# Reading a nanobody interface on a Streptomyces HD domain protein

The binder covers a mostly helical surface of an HD domain-containing protein from Streptomyces, where methionines and small hydrophobic residues lie among acidic and basic side chains.

Target sequence: MDELTVDWAMHVAEAELHAALPRRWVHCMGVARRAAALGQISGENADLLVAAATLHDVGYAPRLATTGFHPLDGARFLRDEHGADERLVRLVANHVGSPLTGRPMEMFSYR

Starting nanobody (VHH) sequence: DVQLQASGGGSVQAGGSLRLSCVASQNLARIKLVGWYRQVPGSQRERVALIYRDFPIYAGSVEGRFTISRDNAKNSIYLQMNNLKPEDSAVYYCRASGSGAYWGQGTQVTVSS

Predicted starting complex, target first:
């Protein structure tokens, strides 16, 4: 995962959320800011976490909300439409209860 | 293609301040994600600060001390660096993300004890 992955994640999240769900967009950018501040993680893992934080609620986007369960809807979008890295897909699929989004750091400890 | 020219590096004592500037050759307003990275010899280039539209994010080691900004009218990206520490010594590179990644040539920052 590199700088291009964060750039891609921010453009994708903006495309799906900024106009339709502006409060959700701001929330995702706030979670991305917190993920970026985690200084103990290597550059590749840090970029993965920032990308996952940016995209974690993308499944709320109106055109993506097929099942109504946004972690699944978001993860399927990333895998099926973007061919995203499986680690990113899993982080988005399993983010409910994450300390960056609502619970202690259990999401980012799964490997 | 976007060409980026970084400047403002130099030598300062710990606790000092520097302001880095990066001038883009094209209309920076078309580019949503810009930022600063740094590299010490023998290490990978690391993210220092990014700004996407009006949302800055910072590495934890610099949060509260560094401020990224942009001035689209001047095609410029800035990094205000306060309370500098020896650990901040590195070559600093500006970056702009459009259809691909564009990098400045780097500017050296050296912080002595």
């Amino acid at each position: 995962m590199d700088e291009l992955t964060v750039d891609w994640a921010m453009h994708v999240a903006e495309a799906e959320l900024h106009a339709a769900l502006p409060r959700r967009w701001v929330h995702c950018m706030g979670v991305a800011r917190r993920a970026a501040a985690l200084g103990q993680i290597s550059g590749e893992n840090a970029d993965l976490l920032v990308a996952a934080a940016t995209l974690h609620d993308v499944g709320y986007a109106p055109r993506l909300a097929t099942t109504g369960f946004h972690p699944l809807d978001g993860a399927r979008f990333l895998r099926d439409e973007h061919g995203a890295d499986e680690r990113l897909v899993r982080l988005v699929a399993n983010h409910v209860g994450s300390p960056l989004t609502g619970r202690p750091m259990e999401m980012f400890s799964y490997r | 293609d976007v060409q980026l020219q970084a400047s403002g590096g130099g030598s300062v004592q710990a606790g000092g301040s520097l302001r880095l500037s990066c001038v883009a050759s094209q209309n920076l307003a078309r580019i949503k994600l810009v930022g600063w990275y740094r590299q010490v010899p023998g290490s990978q280039r690391e993210r220092v600060a990014l700004i996407y539209r009006d949302f800055p994010i910072y590495a934890g080691s610099v949060e509260g001390r560094f401020t990224i900004s942009r001035d689209n009218a001047k095609n410029s990206i800035y990094l205000q660096m306060n309370n500098l520490k020896p650990e901040d010594s590195a070559v600093y590179y500006c970056r702009a993300s459009g259809s691909g990644a564009y990098w400045g040539q780097g500017t050296q920052v050296t912080v002595s004890s």

Numbering runs sequentially along each chain, not by an antibody scheme. All structures and binding effects here are computed, and none has been tested experimentally. Each mutant is built on, and compared with, the best design so far, called the current lead.

## 1. Y58→R

Is Y58→R predicted to be harmful or helpful?

Very harmful, apparently, so the starting design remains the current lead. This CDR2 tyrosine only grazes target A36 and A37, yet with arginine the complex cannot be modeled reliably. Such light contacts do not explain the loss.

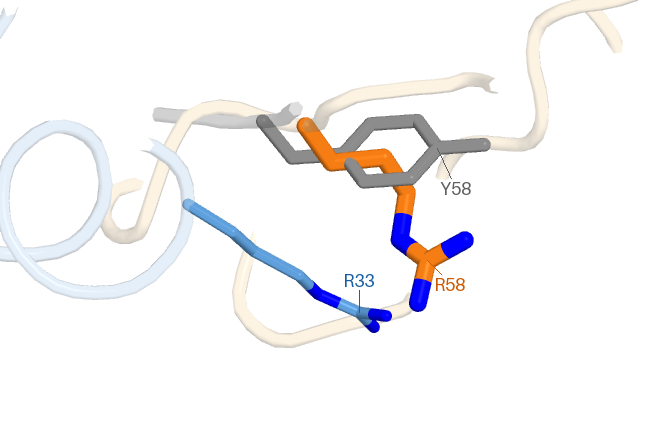
Y58→R overlaid on the earlier design's pose near target R33, with the old side chain gray, the new one orange and target residues blue. Here and below, any dashes link polar atoms that lie close in one sampled model; the text goes by what most predictions agree on, which may be fewer bonds.

## 2. A59→W

Does A59→W reduce the binder's predicted hold on the target?

No, the modeled hold becomes firmer, making this the current lead. The CDR2 alanine merely brushes target A36 and A37, whereas tryptophan rests against A36 and V50, plausibly covering more hydrophobic surface. Binder R47 also gains a salt bridge to target D7, and binder Y52 a hydrogen bond to target H11.

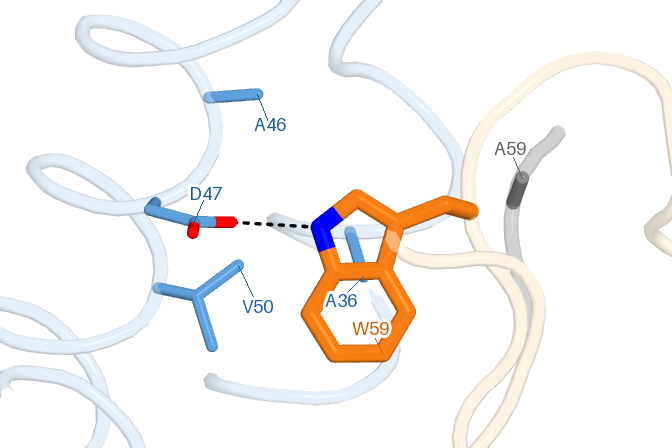
A59→W beside target A36, D47 and V50.

## 3. Y52→W

What impact does Y52→W have on computed binding strength?

It is essentially unaffected, and the current lead stays. In CDR2, either ring lies against target M10, H11, E14, W25 and M29. Tryptophan keeps the hydrogen bond to E14 but lacks the one to H11. The similar coverage may explain the tie.

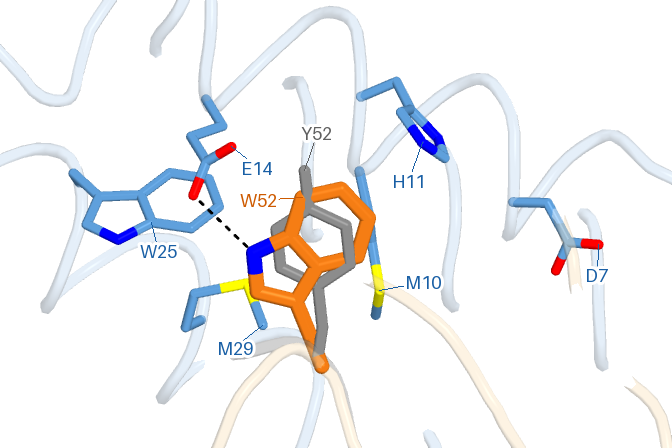
Y52→W among target M10, H11, E14, W25 and M29.

## 4. R95→P + S97→Q

Is the R95→P + S97→Q mutant predicted to be a stronger binder?

No, it is expected to bind about as well and is not kept. In CDR3, R95 forms a salt bridge and S97 a hydrogen bond with target D7, while neither replacement makes lasting contact. These polar links seem dispensable here, perhaps because water can substitute for them.

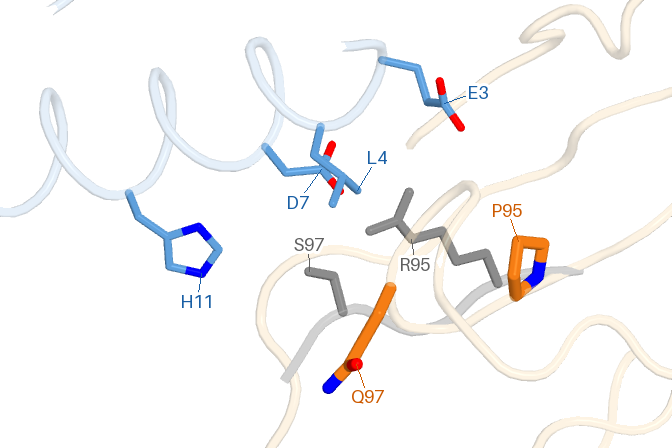
R95→P + S97→Q near target E3, L4, D7 and H11.

## 5. Y58→D

Does Y58→D improve the predicted affinity?

No, modeled affinity drops sharply, and the current lead stands. The tyrosine lightly touches target R33, A36 and A37. Aspartate could in principle pair with that arginine, but no dependable binding arrangement emerges. Neither charge has replaced the tyrosine successfully.

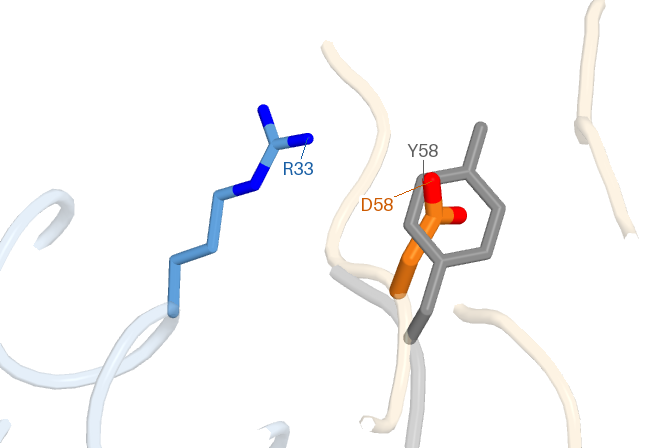
Y58→D overlaid on the earlier design's pose near target R33.

## 6. Y58→W

Does Y58→W cost anything in predicted binding?

Yes, a great deal, so the mutation is dropped. Tryptophan preserves aromatic character beside target R33, A36 and A37, yet the binder's placement again becomes uncertain. With all three replacements failing, tyrosine's particular shape may support the binder's own structure, though the contacts cannot establish this.

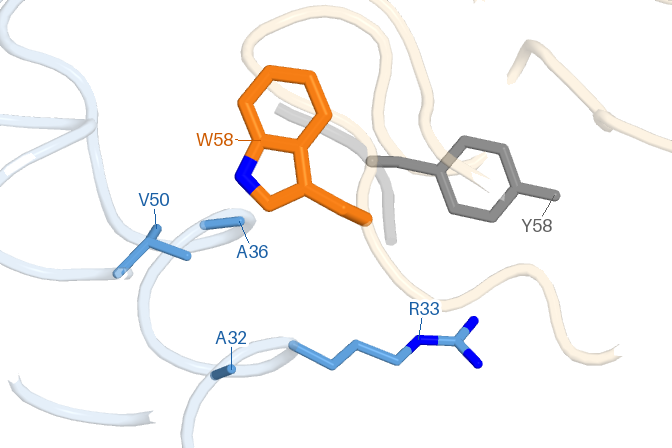
Y58→W overlaid on the earlier design's pose near target A32, R33, A36 and V50.

## 7. Y52→R

Does modeling find Y52→R harmful or helpful?

Harmful, apparently, and the current lead is unchanged. Arginine forms a salt bridge with target E14 and still touches M10, but gives up tyrosine's contacts with H11, W25 and M29. The charge pair evidently fails to compensate, perhaps because a long, charged side chain fits poorly in this partly hydrophobic site.

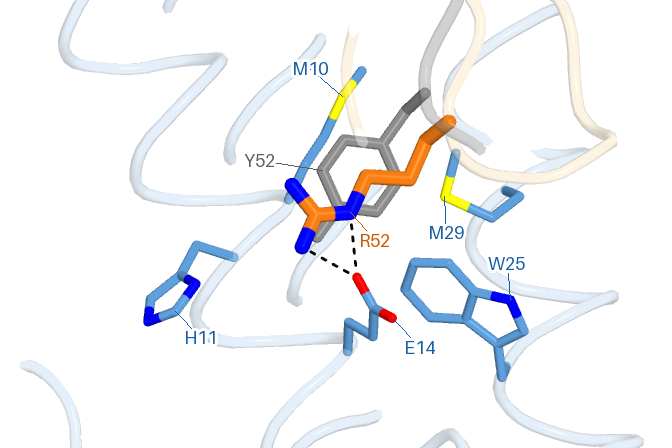
Y52→R among target M10, H11, E14, W25 and M29.

## 8. Y52→Q + P56→A

Does Y52→Q + P56→A loosen the modeled hold on the target?

No, the predicted hold tightens, and both mutations enter the current lead. Glutamine covers less than tyrosine, touching target M10 and E14, but hydrogen-bonds to the M10 backbone. Binder L33 gains contact with target M10 and H11, and binder R53 with target W25. CDR2 position 56 only skims target R33 before and after. This mutant alone cannot divide the credit between its mutations.

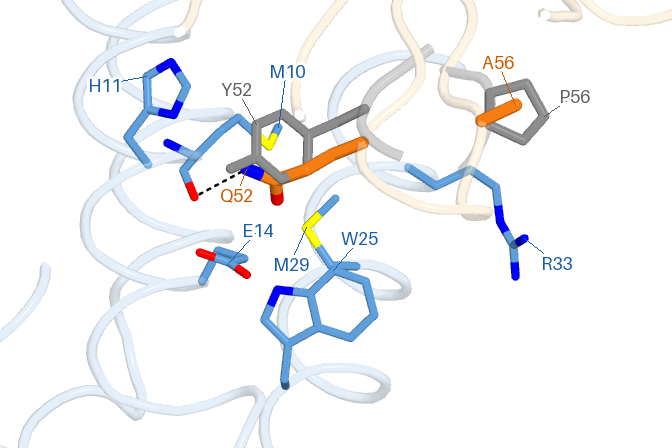
Y52→Q + P56→A with target M10, E14, W25 and R33.

## 9. K32→R + L33→F

How does K32→R + L33→F affect predicted binding strength?

It decreases greatly, and the pair is discarded. At CDR1 position 32, arginine keeps the salt bridge to target E14 but leans on H11 instead of E14. Phenylalanine, like leucine, touches target D7, M10 and H11. Binder S97 loses a backbone hydrogen bond to target H11. Crowding is possible, but these modest shifts neither explain so large a loss nor single out either mutation.

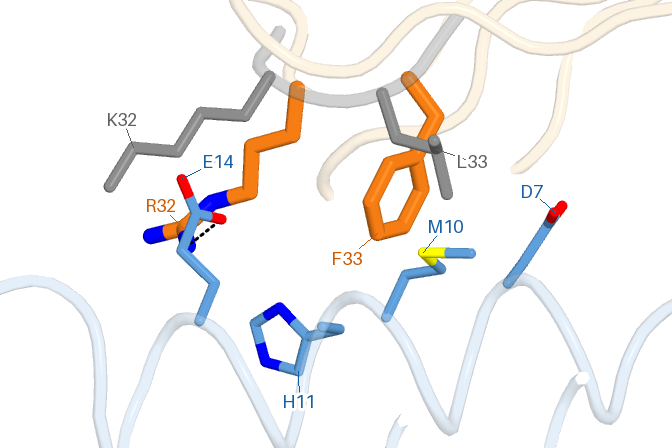
K32→R + L33→F against target D7, M10, H11 and E14.

## 10. L33→R

Is the L33→R mutant expected to bind more strongly?

No, it is a weaker binder in the model and is set aside. Arginine adds a salt bridge to target D7 but loses leucine's contact with H11. Binder Q52 trades its hydrogen bond to the target's M10 backbone for one to E14. A compact hydrophobic side chain may better preserve the fit around M10.

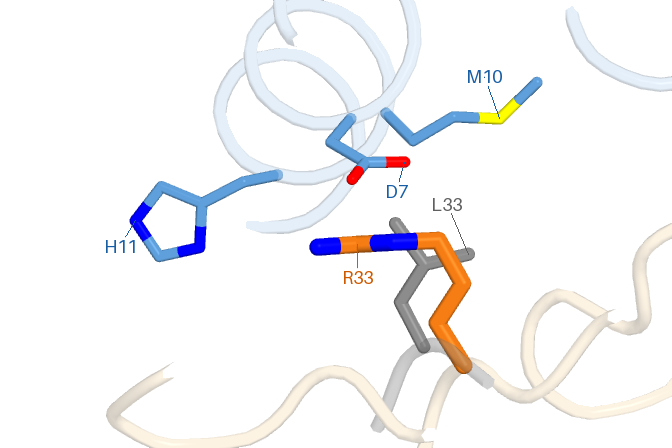
L33→R against target D7, M10 and H11.

## 11. Q52→F + I57→W

Does computed affinity improve with Q52→F + I57→W?

No, it falls steeply, leaving the current lead in place. Phenylalanine cannot make glutamine's side-chain hydrogen bond, and tryptophan adds bulk where CDR2's I57 nestles against target M10, A32 and R33. No trustworthy complex is obtained, and either mutation, or both, could be responsible.

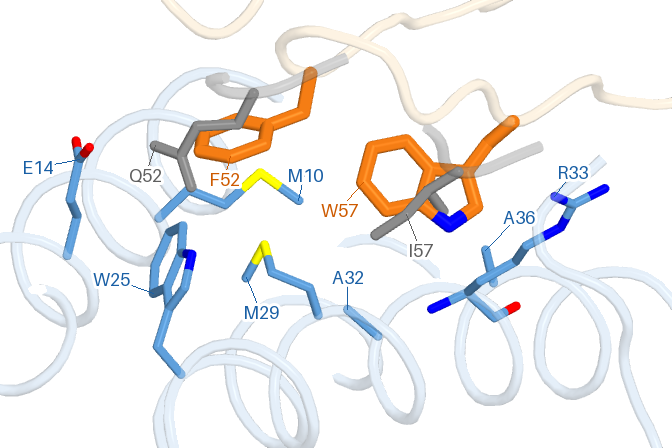
Q52→F + I57→W near target M10, E14, A32 and R33.

## 12. A101→Q

Does A101→Q carry a cost in modeled binding?

No, predicted binding holds about level, and the current lead is retained. The CDR3 alanine has no persistent target contact, and glutamine only just reaches target D7. Binder R47 regains a salt bridge to that aspartate without clear benefit. Position 101 seems peripheral.

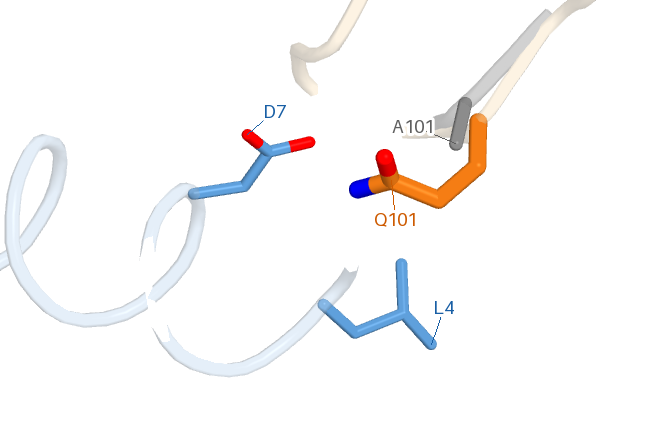
A101→Q near target L4 and D7.

## 13. W59→A

Is W59→A likely to harm or help, according to the model?

It helps, apparently, and this mutant becomes the current lead. Tryptophan's contacts with target V6, A36 and V50 shrink to a light touch on A36. Meanwhile, framework Y37 meets target L4, and framework R45 forms a salt bridge with target E3. This undoes a previously favorable mutation, suggesting that with Q52 and A56 present, the binder settles better without the bulk.

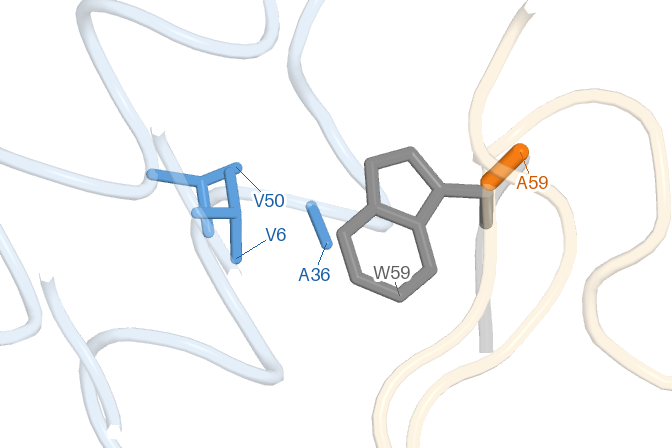
W59→A beside target V6, A36 and V50.

## 14. Q52→Y + R53→Y

Does Q52→Y + R53→Y weaken the computed hold?

Yes, the predicted hold is greatly reduced, so neither mutation is kept. Y52 spreads across target M10, H11, E14, W25 and M29 but lacks the hydrogen bond to M10's backbone. Its CDR2 neighbor Y53 still contacts target H18 and W25, but replaces arginine's salt bridge to E14 with a hydrogen bond. The pair leaves the cause unresolved.

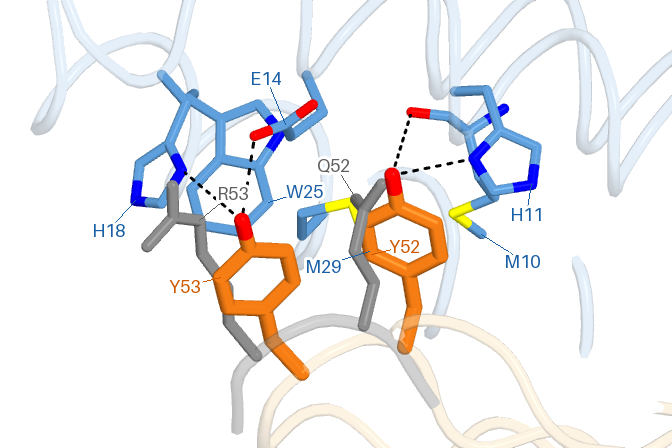
Q52→Y + R53→Y among target M10, E14, H18, W25 and M29.

## 15. Q52→Y

What does Q52→Y alone do to predicted binding strength?

It decreases greatly, so glutamine stays. Tyrosine again covers more surface and hydrogen-bonds to target E14, but the bond to M10's backbone disappears. Binder L33, Y37 and R45 also lose packing against target H11, L4 and E3, respectively. This isolates glutamine's value in the current lead and suggests that the ring seats the whole binder less favorably.

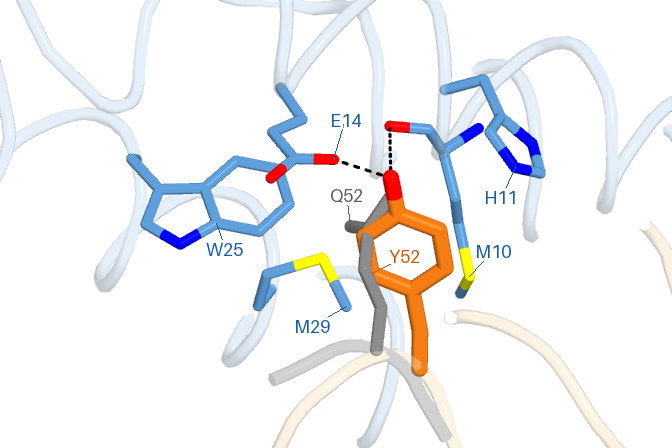
Q52→Y among target M10, H11, E14, W25 and M29.

## 16. L50→I + F55→L

Does the model make L50→I + F55→L a stronger binder?

No, it is predicted to be weaker and is not adopted. Both positions lie in CDR2. Isoleucine retains contact with target M10 but loses V6 and D7, while leucine at 55 still touches target W25, V26 and M29. Framework contacts with target E3 and L4 also fall away. Hydrophobic shape seems to matter, although neither mutation is tested separately.

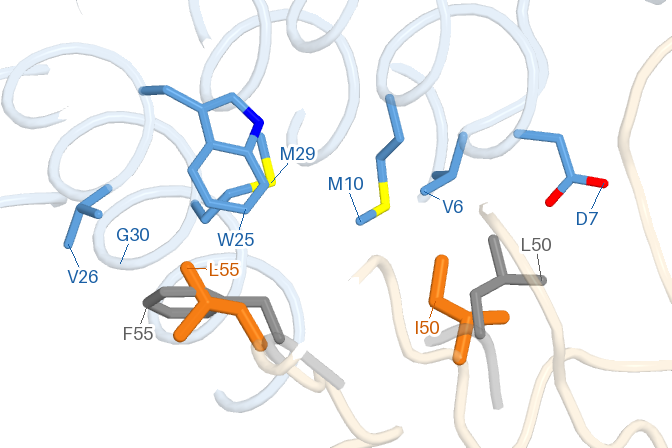
L50→I + F55→L with target V6, D7, M10, W25, V26 and M29.

## What this target wants

The best design overall is mutant 13, which differs from the start only by Y52→Q + P56→A and is predicted to bind far better, with a confidently modeled interface.

Final sequence: DVQLQASGGGSVQAGGSLRLSCVASQNLARIKLVGWYRQVPGSQRERVALIQRDFAIYAGSVEGRFTISRDNAKNSIYLQMNNLKPEDSAVYYCRASGSGAYWGQGTQVTVSS

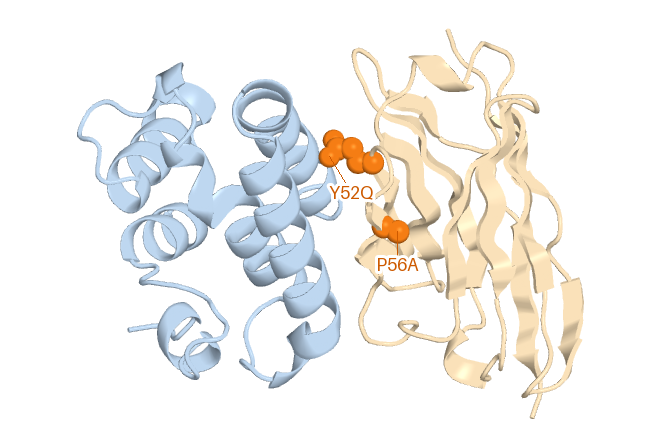
The final complex, with the target pale blue, the binder pale orange and side chains that differ from the start as orange spheres.

The predictions favor an interface centered on target M10, surrounded by binder L33, L50 and I57, with glutamine at binder position 52 hydrogen-bonding to its backbone. Binder F55 covers the hydrophobic patch of target W25, V26 and M29. Around this core, binder K32 and R53 pair with target E14, while framework R45, R47 and E63 pair with target E3, D47 and R33, respectively. The tested CDR3 positions appear more tolerant.

The models also favor keeping tyrosine at binder position 58 and, alongside Q52 and A56, alanine at 59. They argue against arginine at binder positions 33 and 52, and against an aromatic ring in place of Q52. On this surface, an extra salt bridge or a broader contact appears useful only when the surrounding fit survives.